Mutating a minibinder against a Streptomyces LamG-like domain

The target is a LamG-like jellyroll fold domain-containing protein from an unclassified Streptomyces.

Target sequence: MTDEASSFTISAHVRLDADKLAAKPVGYQAQVAGQAAGGESSWALWVVKPADGTYQWKFTRTAVGSDGKVSQSAEVAAGDLAEVDTGVDVTGVFDAQEPWQWTDPADSSRTENRMGRLHLYVGGIEQPGEDNSGFSAAQQGSGALSAGRGTAGGSTGYYLPGSLESLRVWTGALSADQIRSQVLATPDSA

Starting binder sequence: RYLRLEGKIKPGDDTFLDVLLSALDKFIKRMLRRGRQLHIEINFAPDGNVVANIYPNPDPSDEEFRKKGKELQEDYEESEEEHRREREAQ

This is the structural model for those sequences.
Amino acid sequence: MTDEASSFTISAHVRLDADKLAAKPVGYQAQVAGQAAGGESSWALWVVKPADGTYQWKFTRTAVGSDGKVSQSAEVAAGDLAEVDTGVDVTGVFDAQEPWQWTDPADSSRTENRMGRLHLYVGGIEQPGEDNSGFSAAQQGSGALSAGRGTAGGSTGYYLPGSLESLRVWTGALSADQIRSQVLATPDSA
Amino acid sequence: RYLRLEGKIKPGDDTFLDVLLSALDKFIKRMLRRGRQLHIEINFAPDGNVVANIYPNPDPSDEEFRKKGKELQEDYEESEEEHRREREAQ
Repeated sequence: MTDEASSFTISAHVRLDADKLAAKPVGYQAQVAGQAAGGESSWALWVVKPADGTYQWKFTRTAVGSDGKVSQSAEVAAGDLAEVDTGVDVTGVFDAQEPWQWTDPADSSRTENRMGRLHLYVGGIEQPGEDNSGFSAAQQGSGALSAGRGTAGGSTGYYLPGSLESLRVWTGALSADQIRSQVLATPDSA
Repeated sequence: RYLRLEGKIKPGDDTFLDVLLSALDKFIKRMLRRGRQLHIEINFAPDGNVVANIYPNPDPSDEEFRKKGKELQEDYEESEEEHRREREAQ
């Protein structure tokens, strides 16, 4: 989005193509939507293929420091497996006002309170947050928005095997109740 | 409604989509610098047509928001009246 200190919500109505995903190698990553920054995605909604016949939704943020290297990354990976050949709403929320405790990787006794956490919803159901869902890096979303492809690890590609039927963006962190009432208003016709 | 953009995506050609998303990003940045909160909807039709709409987030003093709210309520009330008439005719 426009400001790393600002909350936002991204929702996409996506139908994955089973045959196209089956043909992809294990480890394949596809970006549903995102925003490029420094050869990475400042934020992105993904589907990944961790194993044959298995697919997983993710919502990520990545910051690139002045040295061109990743300075912080965060993710929420869905516990529920991604379904193929059916429409689903996938929603990522960044709540800039949500606290989390950072632990220094060089000294586990050193912690700091920070603000900003990621949330992921699949079909209006919140996926369990991981300890790695905290994101506090100051990074302006300066790159291009993308849909159905994106940028990570210095590469552009990550094409979505399926269709993106709608993409919605809010400036603000929607609650679970708002997601169920506002995001899921139109059922999938398939 | 603040803005409506419309265009068509051809298979295998991402150029229009990239231009559309860039224009949306520029508009979002402009409105946020003015302290406005936004809701964006992008709908992708099977024929390749894409419509992007930008709305204000709810602000009771915003005239465009109030007009949109009235339009949605009127559409809903018309739909409910038609549905009721159909039930009574059965």

All structures and all effects on binding described here are computed predictions, not measurements.

Predicted binding of the target deteriorates sharply after F44I. In the parent, which is the best design so far and at this point the starting binder, F44 lies on the second strand. It packs against target residues L164, E165 and S166 and forms a backbone hydrogen bond with E165. With isoleucine there, the binder can no longer be placed on the target with confidence. A shorter side chain that branches at its β-carbon probably cannot cover the same surface as the ring. The parent keeps F44.

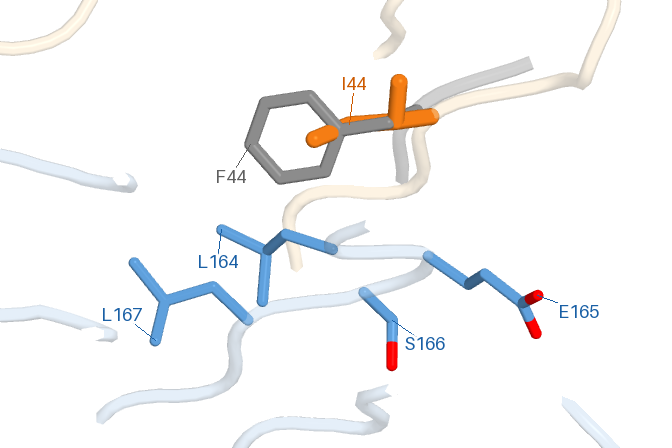
F44I beside target residues L164 to L167, with the old side chain in gray, the new one in orange and the target's residues in blue. Here and below, any dashes link polar atoms that lie close in one sampled model; the text goes by what most predictions agree on, which may be fewer bonds.

Modelled binding strength for the L21Y variant seems lower than for the parent. L21, on the binder's first helix, rests against L145 and S146 of the target. The tyrosine variant yields no reliable bound structure, so its contacts are unknown. One plausible reading is that this spot suits the shape of leucine and has trouble accommodating a longer, rigid ring with a polar tip. The mutation is dropped.

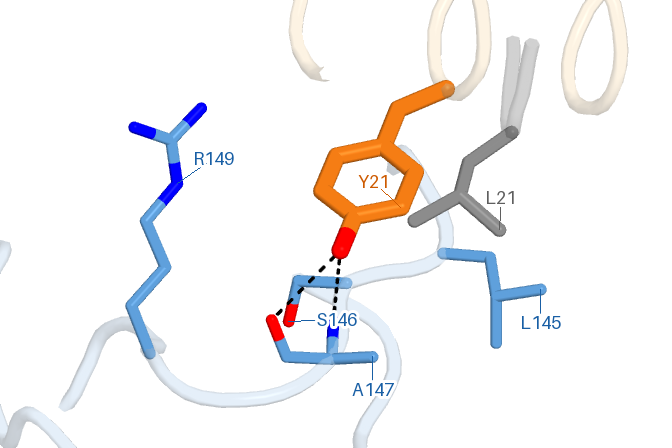
L21Y with target residues L145, S146, A147 and R149.

Our model suggests that N53D enhances recognition of the target. Position 53 is on the binder's third strand, and neither asparagine nor aspartate makes a lasting contact with the target from there. The mutation adds a negative charge with almost no change in size, which might affect the binder's own fold or its overall electrostatics, but the contacts do not explain the gain. The N53D variant becomes the parent.

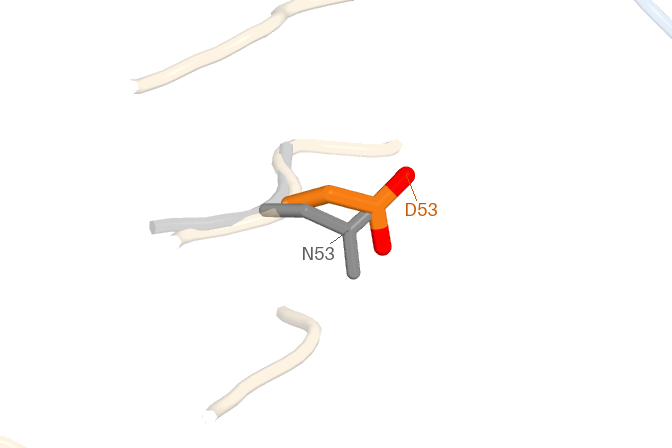
N53D, with no target residue near enough to be shown.

It would seem that L21I leaves predicted affinity for the target much lower. Where leucine lies against the target's L145 and S146, isoleucine gives no trustworthy placement of the binder. The two side chains are isomers and similarly hydrophobic, but isoleucine branches closer to the backbone and is somewhat less suited to a helix. Taken with the tyrosine result, this suggests that position 21 depends on shape as well as hydrophobicity. L21 stays.

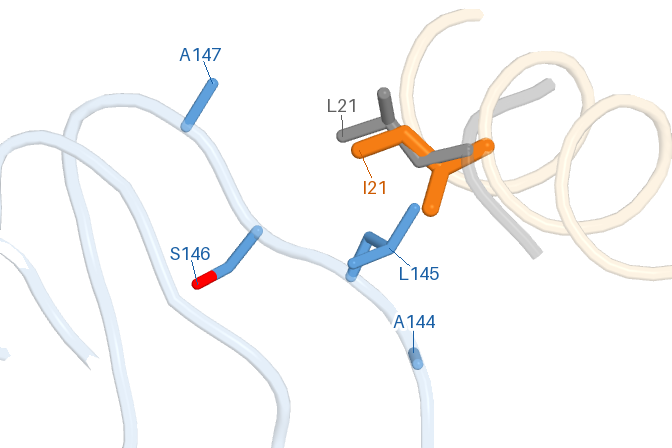
L21I with target residues A144 to A147.

Computed binding to the target under F44I, this time on the parent carrying N53D, is severely impaired. Here there is a bound structure to inspect. I44 keeps the backbone hydrogen bond to the target's E165 and still touches L164, but the packing that phenylalanine makes against E165 and S166 is gone. Strand pairing alone is apparently not enough at this position, and the side chain needs to extend across the neighboring surface. F44 is again retained.

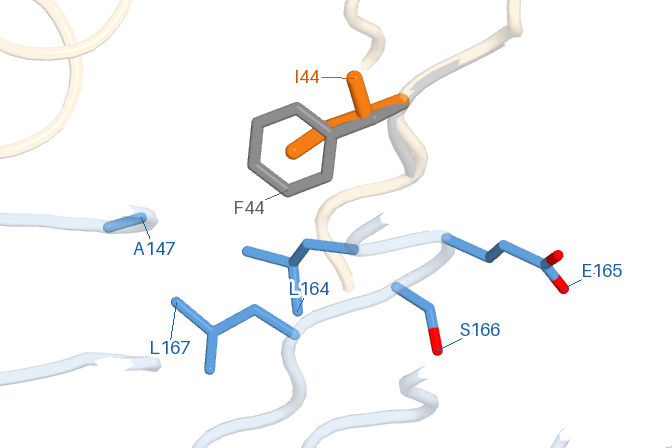
F44I with target residues A147 and L164 to L167.

Binding of the target is predicted to improve after D25L. On the binder's first helix, one turn from L21, D25 hydrogen-bonds to the target's Q35 and packs against its L145. Leucine gives up the hydrogen bond and keeps the packing, while elsewhere the binder's Q37 gains a packing contact with target T171. A carboxylate is costly to strip of water beside a hydrophobic side chain, so a nonpolar neighbor for L145 may be worth more than the lost bond. The parent now carries N53D/D25L.

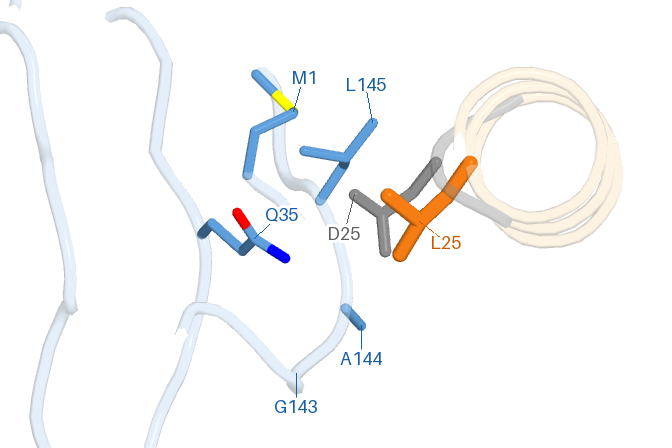
D25L with target residues M1, Q35, G143, A144 and L145.

Predicted binding strength for the K68M variant seems far higher than for the parent. Position 68 belongs to the binder's second helix and has no persistent contact with the target as either lysine or methionine. The mutation removes a positive charge while keeping a long, flexible side chain. Better packing within the binder is conceivable, but nothing in the contacts accounts for so large an effect. K68M is carried forward, making the parent N53D/D25L/K68M.

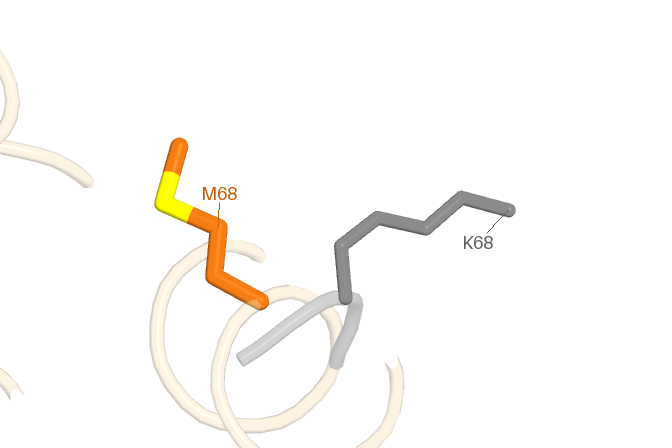
K68M, with no target residue within drawing distance.

Our model suggests that L32Q has little effect on recognition of the target. L32, further along the binder's first helix, packs against target T171. Glutamine instead lies against the target's T2 and hydrogen-bonds to T2, D3 and S6, while the binder's I28 picks up a contact with T171. The amide suits these polar neighbors, but its new bonds may only repay the cost of leaving water and of losing the leucine packing. The parent keeps L32.

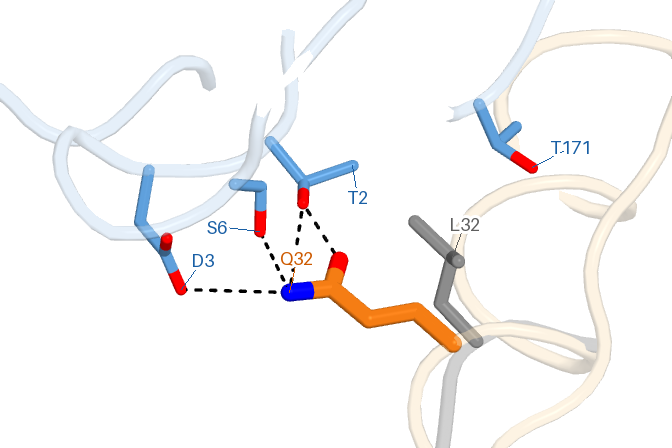
L32Q with target residues T2, D3, S6 and T171.

It would seem that L17M leaves computed affinity about where it was. From the binder's first helix, L17 only grazes the target's A147, and methionine does the same. Exchanging one medium-sized hydrophobic side chain for another creates no new packing, which probably explains why so little changes. The mutation is not adopted.

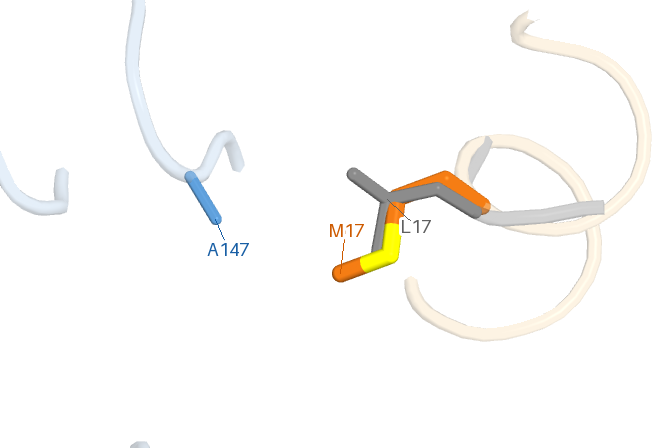
L17M beside target residue A147.

Modelled binding to the target is preserved under H39A. H39 sits on the binder's second strand and packs against target W170. Alanine still touches that tryptophan despite having only a methyl group. The imidazole ring therefore appears dispensable, perhaps because the strand already holds the base of the side chain against W170. With no clear gain, H39 remains in the parent.

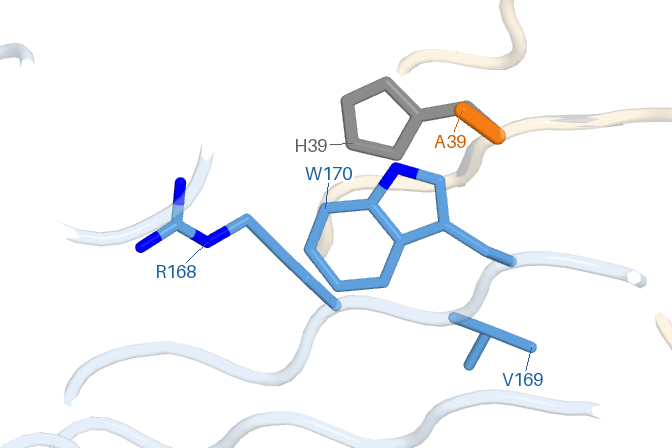
H39A with target residues R168, V169 and W170.

Predicted binding of the target remains comparable after I40V. This residue on the binder's second strand meets the target through backbone hydrogen bonding with V169, which valine maintains. The binder's L38 also gains packing against target T171, without an evident benefit. Isoleucine and valine are both β-branched and well suited to strands, and shortening the side chain by one carbon probably matters little when the contact runs through the main chain. I40 is kept.

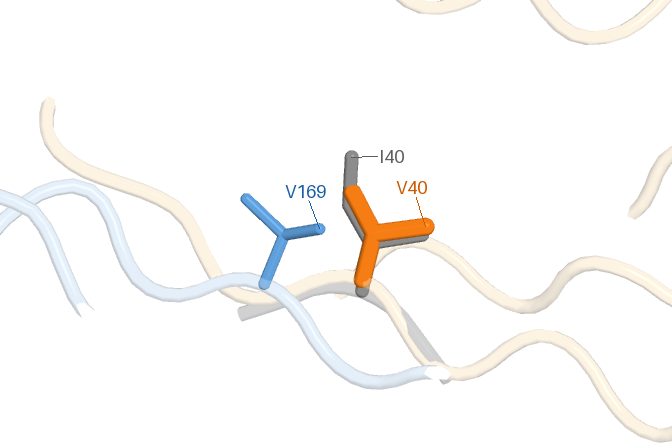
I40V beside target residue V169.

Computed binding strength for the L25M variant seems level with the parent. The binder's L25 packs on target L145, and the longer methionine keeps that contact while also reaching the target's M1 and Q35. Touching more residues brings no clear advantage, possibly because a flexible side chain pays for being held in place. Since leucine improves on aspartate and methionine matches leucine, the useful feature is likely to be a nonpolar group next to L145. The parent retains L25.

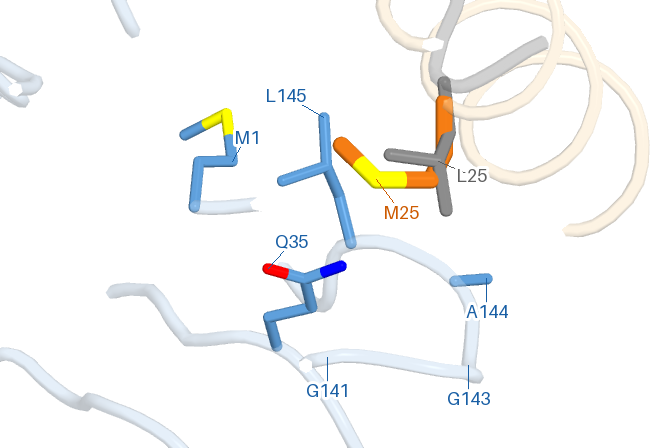
L25M with target residues M1, Q35, G141 and G143 to L145.

Our model suggests that I42Y strongly hinders recognition of the target. I42, on the binder's second strand, both pairs with the backbone of target L167 and packs against that residue. Tyrosine retains both interactions, and the binder's L38 gains packing on target T171, so the contacts alone do not explain the loss. A bulky ring with a hydroxyl group may fit poorly in a space that suits a compact aliphatic side chain. The mutation is discarded.

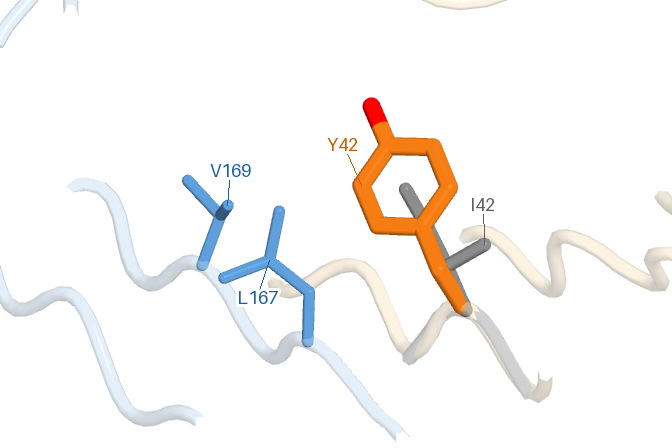
I42Y with target residues L167 and V169.

It would seem that L32F leaves predicted affinity essentially unchanged. The binder's leucine touches target T171, whereas phenylalanine packs against T2, E4 and S6 near the target's N terminus. Elsewhere, binder I28 gains a contact with target M1, and binder Q37 loses its packing on T171. Leucine, glutamine and phenylalanine thus make different contacts with similar results, which suggests a forgiving position at the rim of the interface. L32 stays in place.

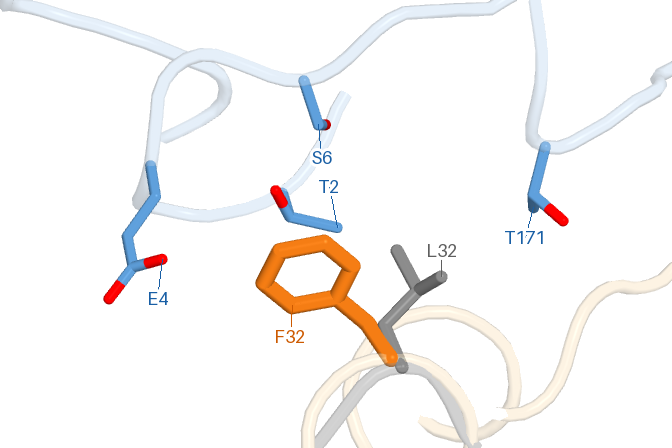
L32F with target residues T2, E4, S6 and T171.

Binding to the target under H39Y is expected to be preserved. Like the histidine it replaces on the binder's second strand, tyrosine packs against target W170, and it extends to R168 as well. An aromatic ring is a reasonable partner for both tryptophan and arginine. Yet the added contact brings no clear gain, and alanine does about as well, so ring packing seems to count for little here. The parent is unchanged.

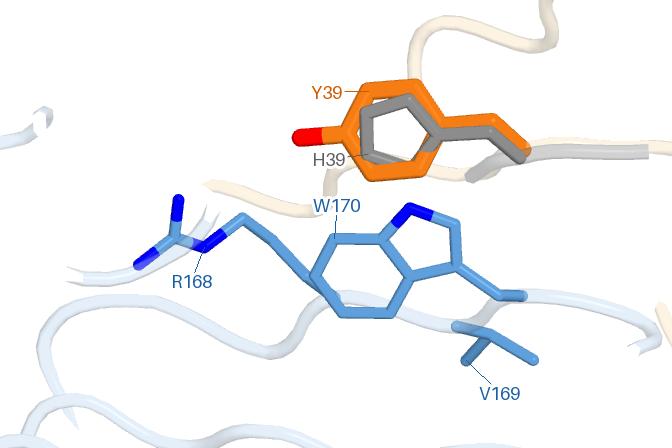
H39Y with target residues R168, V169 and W170.

Modelled binding of the target remains comparable after D18S. On the binder's first helix, D18 forms a salt bridge with R149 in a target loop. The shorter, uncharged serine only brushes that arginine. Salt bridges exposed to water often contribute little, and the binder's D14, which also pairs with R149 in the parent, may make this one redundant. D18 is retained, as serine offers no advantage.

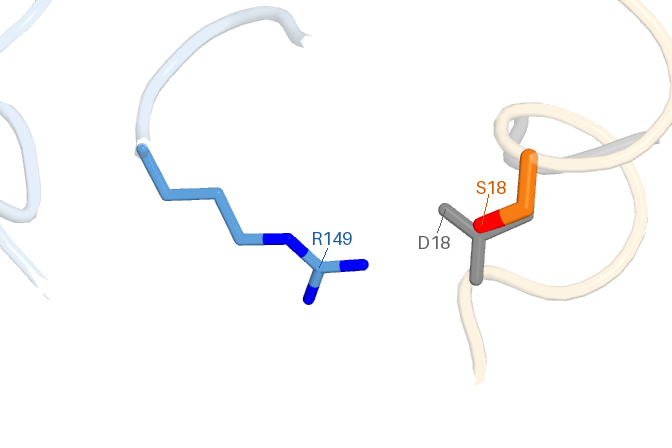
D18S beside target residue R149.

Predicted binding strength for the F44M variant seems on a par with the parent. Methionine reproduces the contacts of the binder's phenylalanine, packing against target L164, E165 and S166 and keeping the backbone hydrogen bond to E165. Compare isoleucine, which packs only against L164 and fares much worse. The likely requirement is a hydrophobic side chain long enough to cover this patch, whether or not it is aromatic. The parent keeps F44.

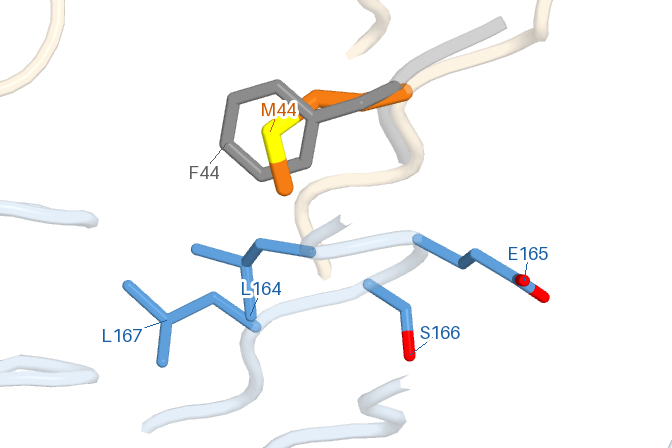
F44M with target residues L164 to L167.

Our model suggests that H39R does not appreciably affect recognition of the target. Arginine packs against target W170, as the binder's histidine does. Its positive charge could in principle interact favorably with the tryptophan ring, but no net benefit appears. Histidine, alanine, tyrosine and arginine all perform similarly, so this position seems largely indifferent to size and charge. The mutation is not carried forward.

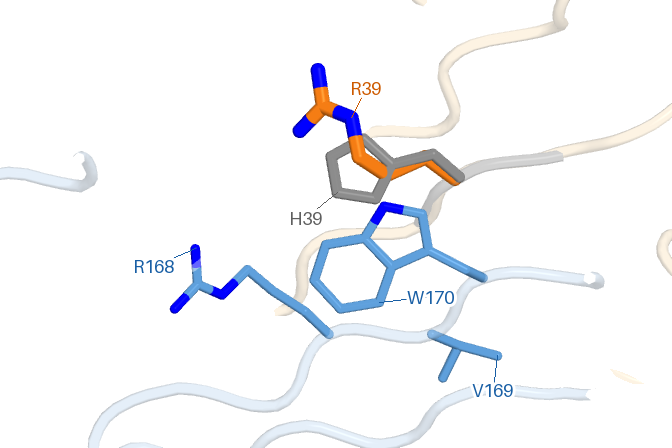
H39R with target residues R168, V169 and W170.

The best design overall is N53D/D25L/K68M, which has a confidently modelled interface and is predicted to bind far better than the starting binder.

Final binder sequence: RYLRLEGKIKPGDDTFLDVLLSALLKFIKRMLRRGRQLHIEINFAPDGNVVADIYPNPDPSDEEFRKMGKELQEDYEESEEEHRREREAQ

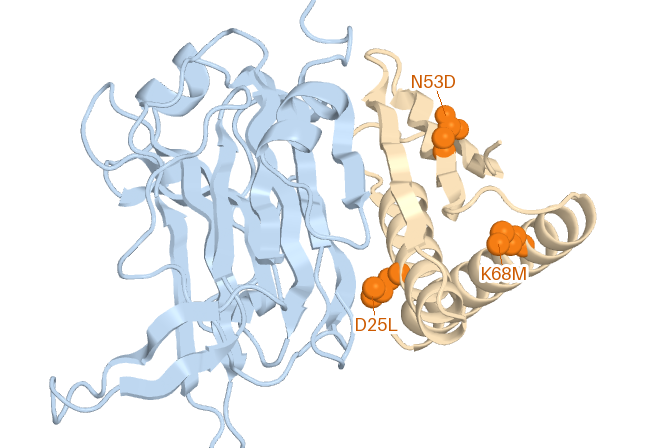
The whole final complex, with the target in pale blue, the binder in pale orange and the side chains that differ from the start as orange spheres.

Against this target, the predictions favor a binder that lays a strand alongside the target's own, with binder residues L38, I40, I42 and F44 pairing through the backbone with target T171, V169, L167 and E165, respectively. Two side chains on that strand appear especially important. Position 44 favors a long hydrophobic residue, phenylalanine or methionine, across target L164 to S166, and isoleucine is best avoided there. Position 42 favors the compact isoleucine over tyrosine against target L167. Valine is tolerated at position 40, and position 39 accepts small, aromatic or positively charged side chains beside target W170.

The binder's first helix supplies the other main contact, around target L145. The predictions favor leucine at position 21, where both tyrosine and isoleucine cost binding, and leucine or methionine over aspartate at position 25. Positions 17 and 32 tolerate the replacements tried. Binder D14 and D18 pair with target R149, although the D18 salt bridge appears dispensable and D14 is untested. Away from the interface, the predictions favor aspartate at binder position 53 and especially methionine at 68, for reasons the contacts do not reveal. Extra contacts at positions 25, 32 and 39 bring no predicted gain by themselves, so the priority is to keep the strand pairing and well-fitting hydrophobic side chains at 21, 25, 42 and 44.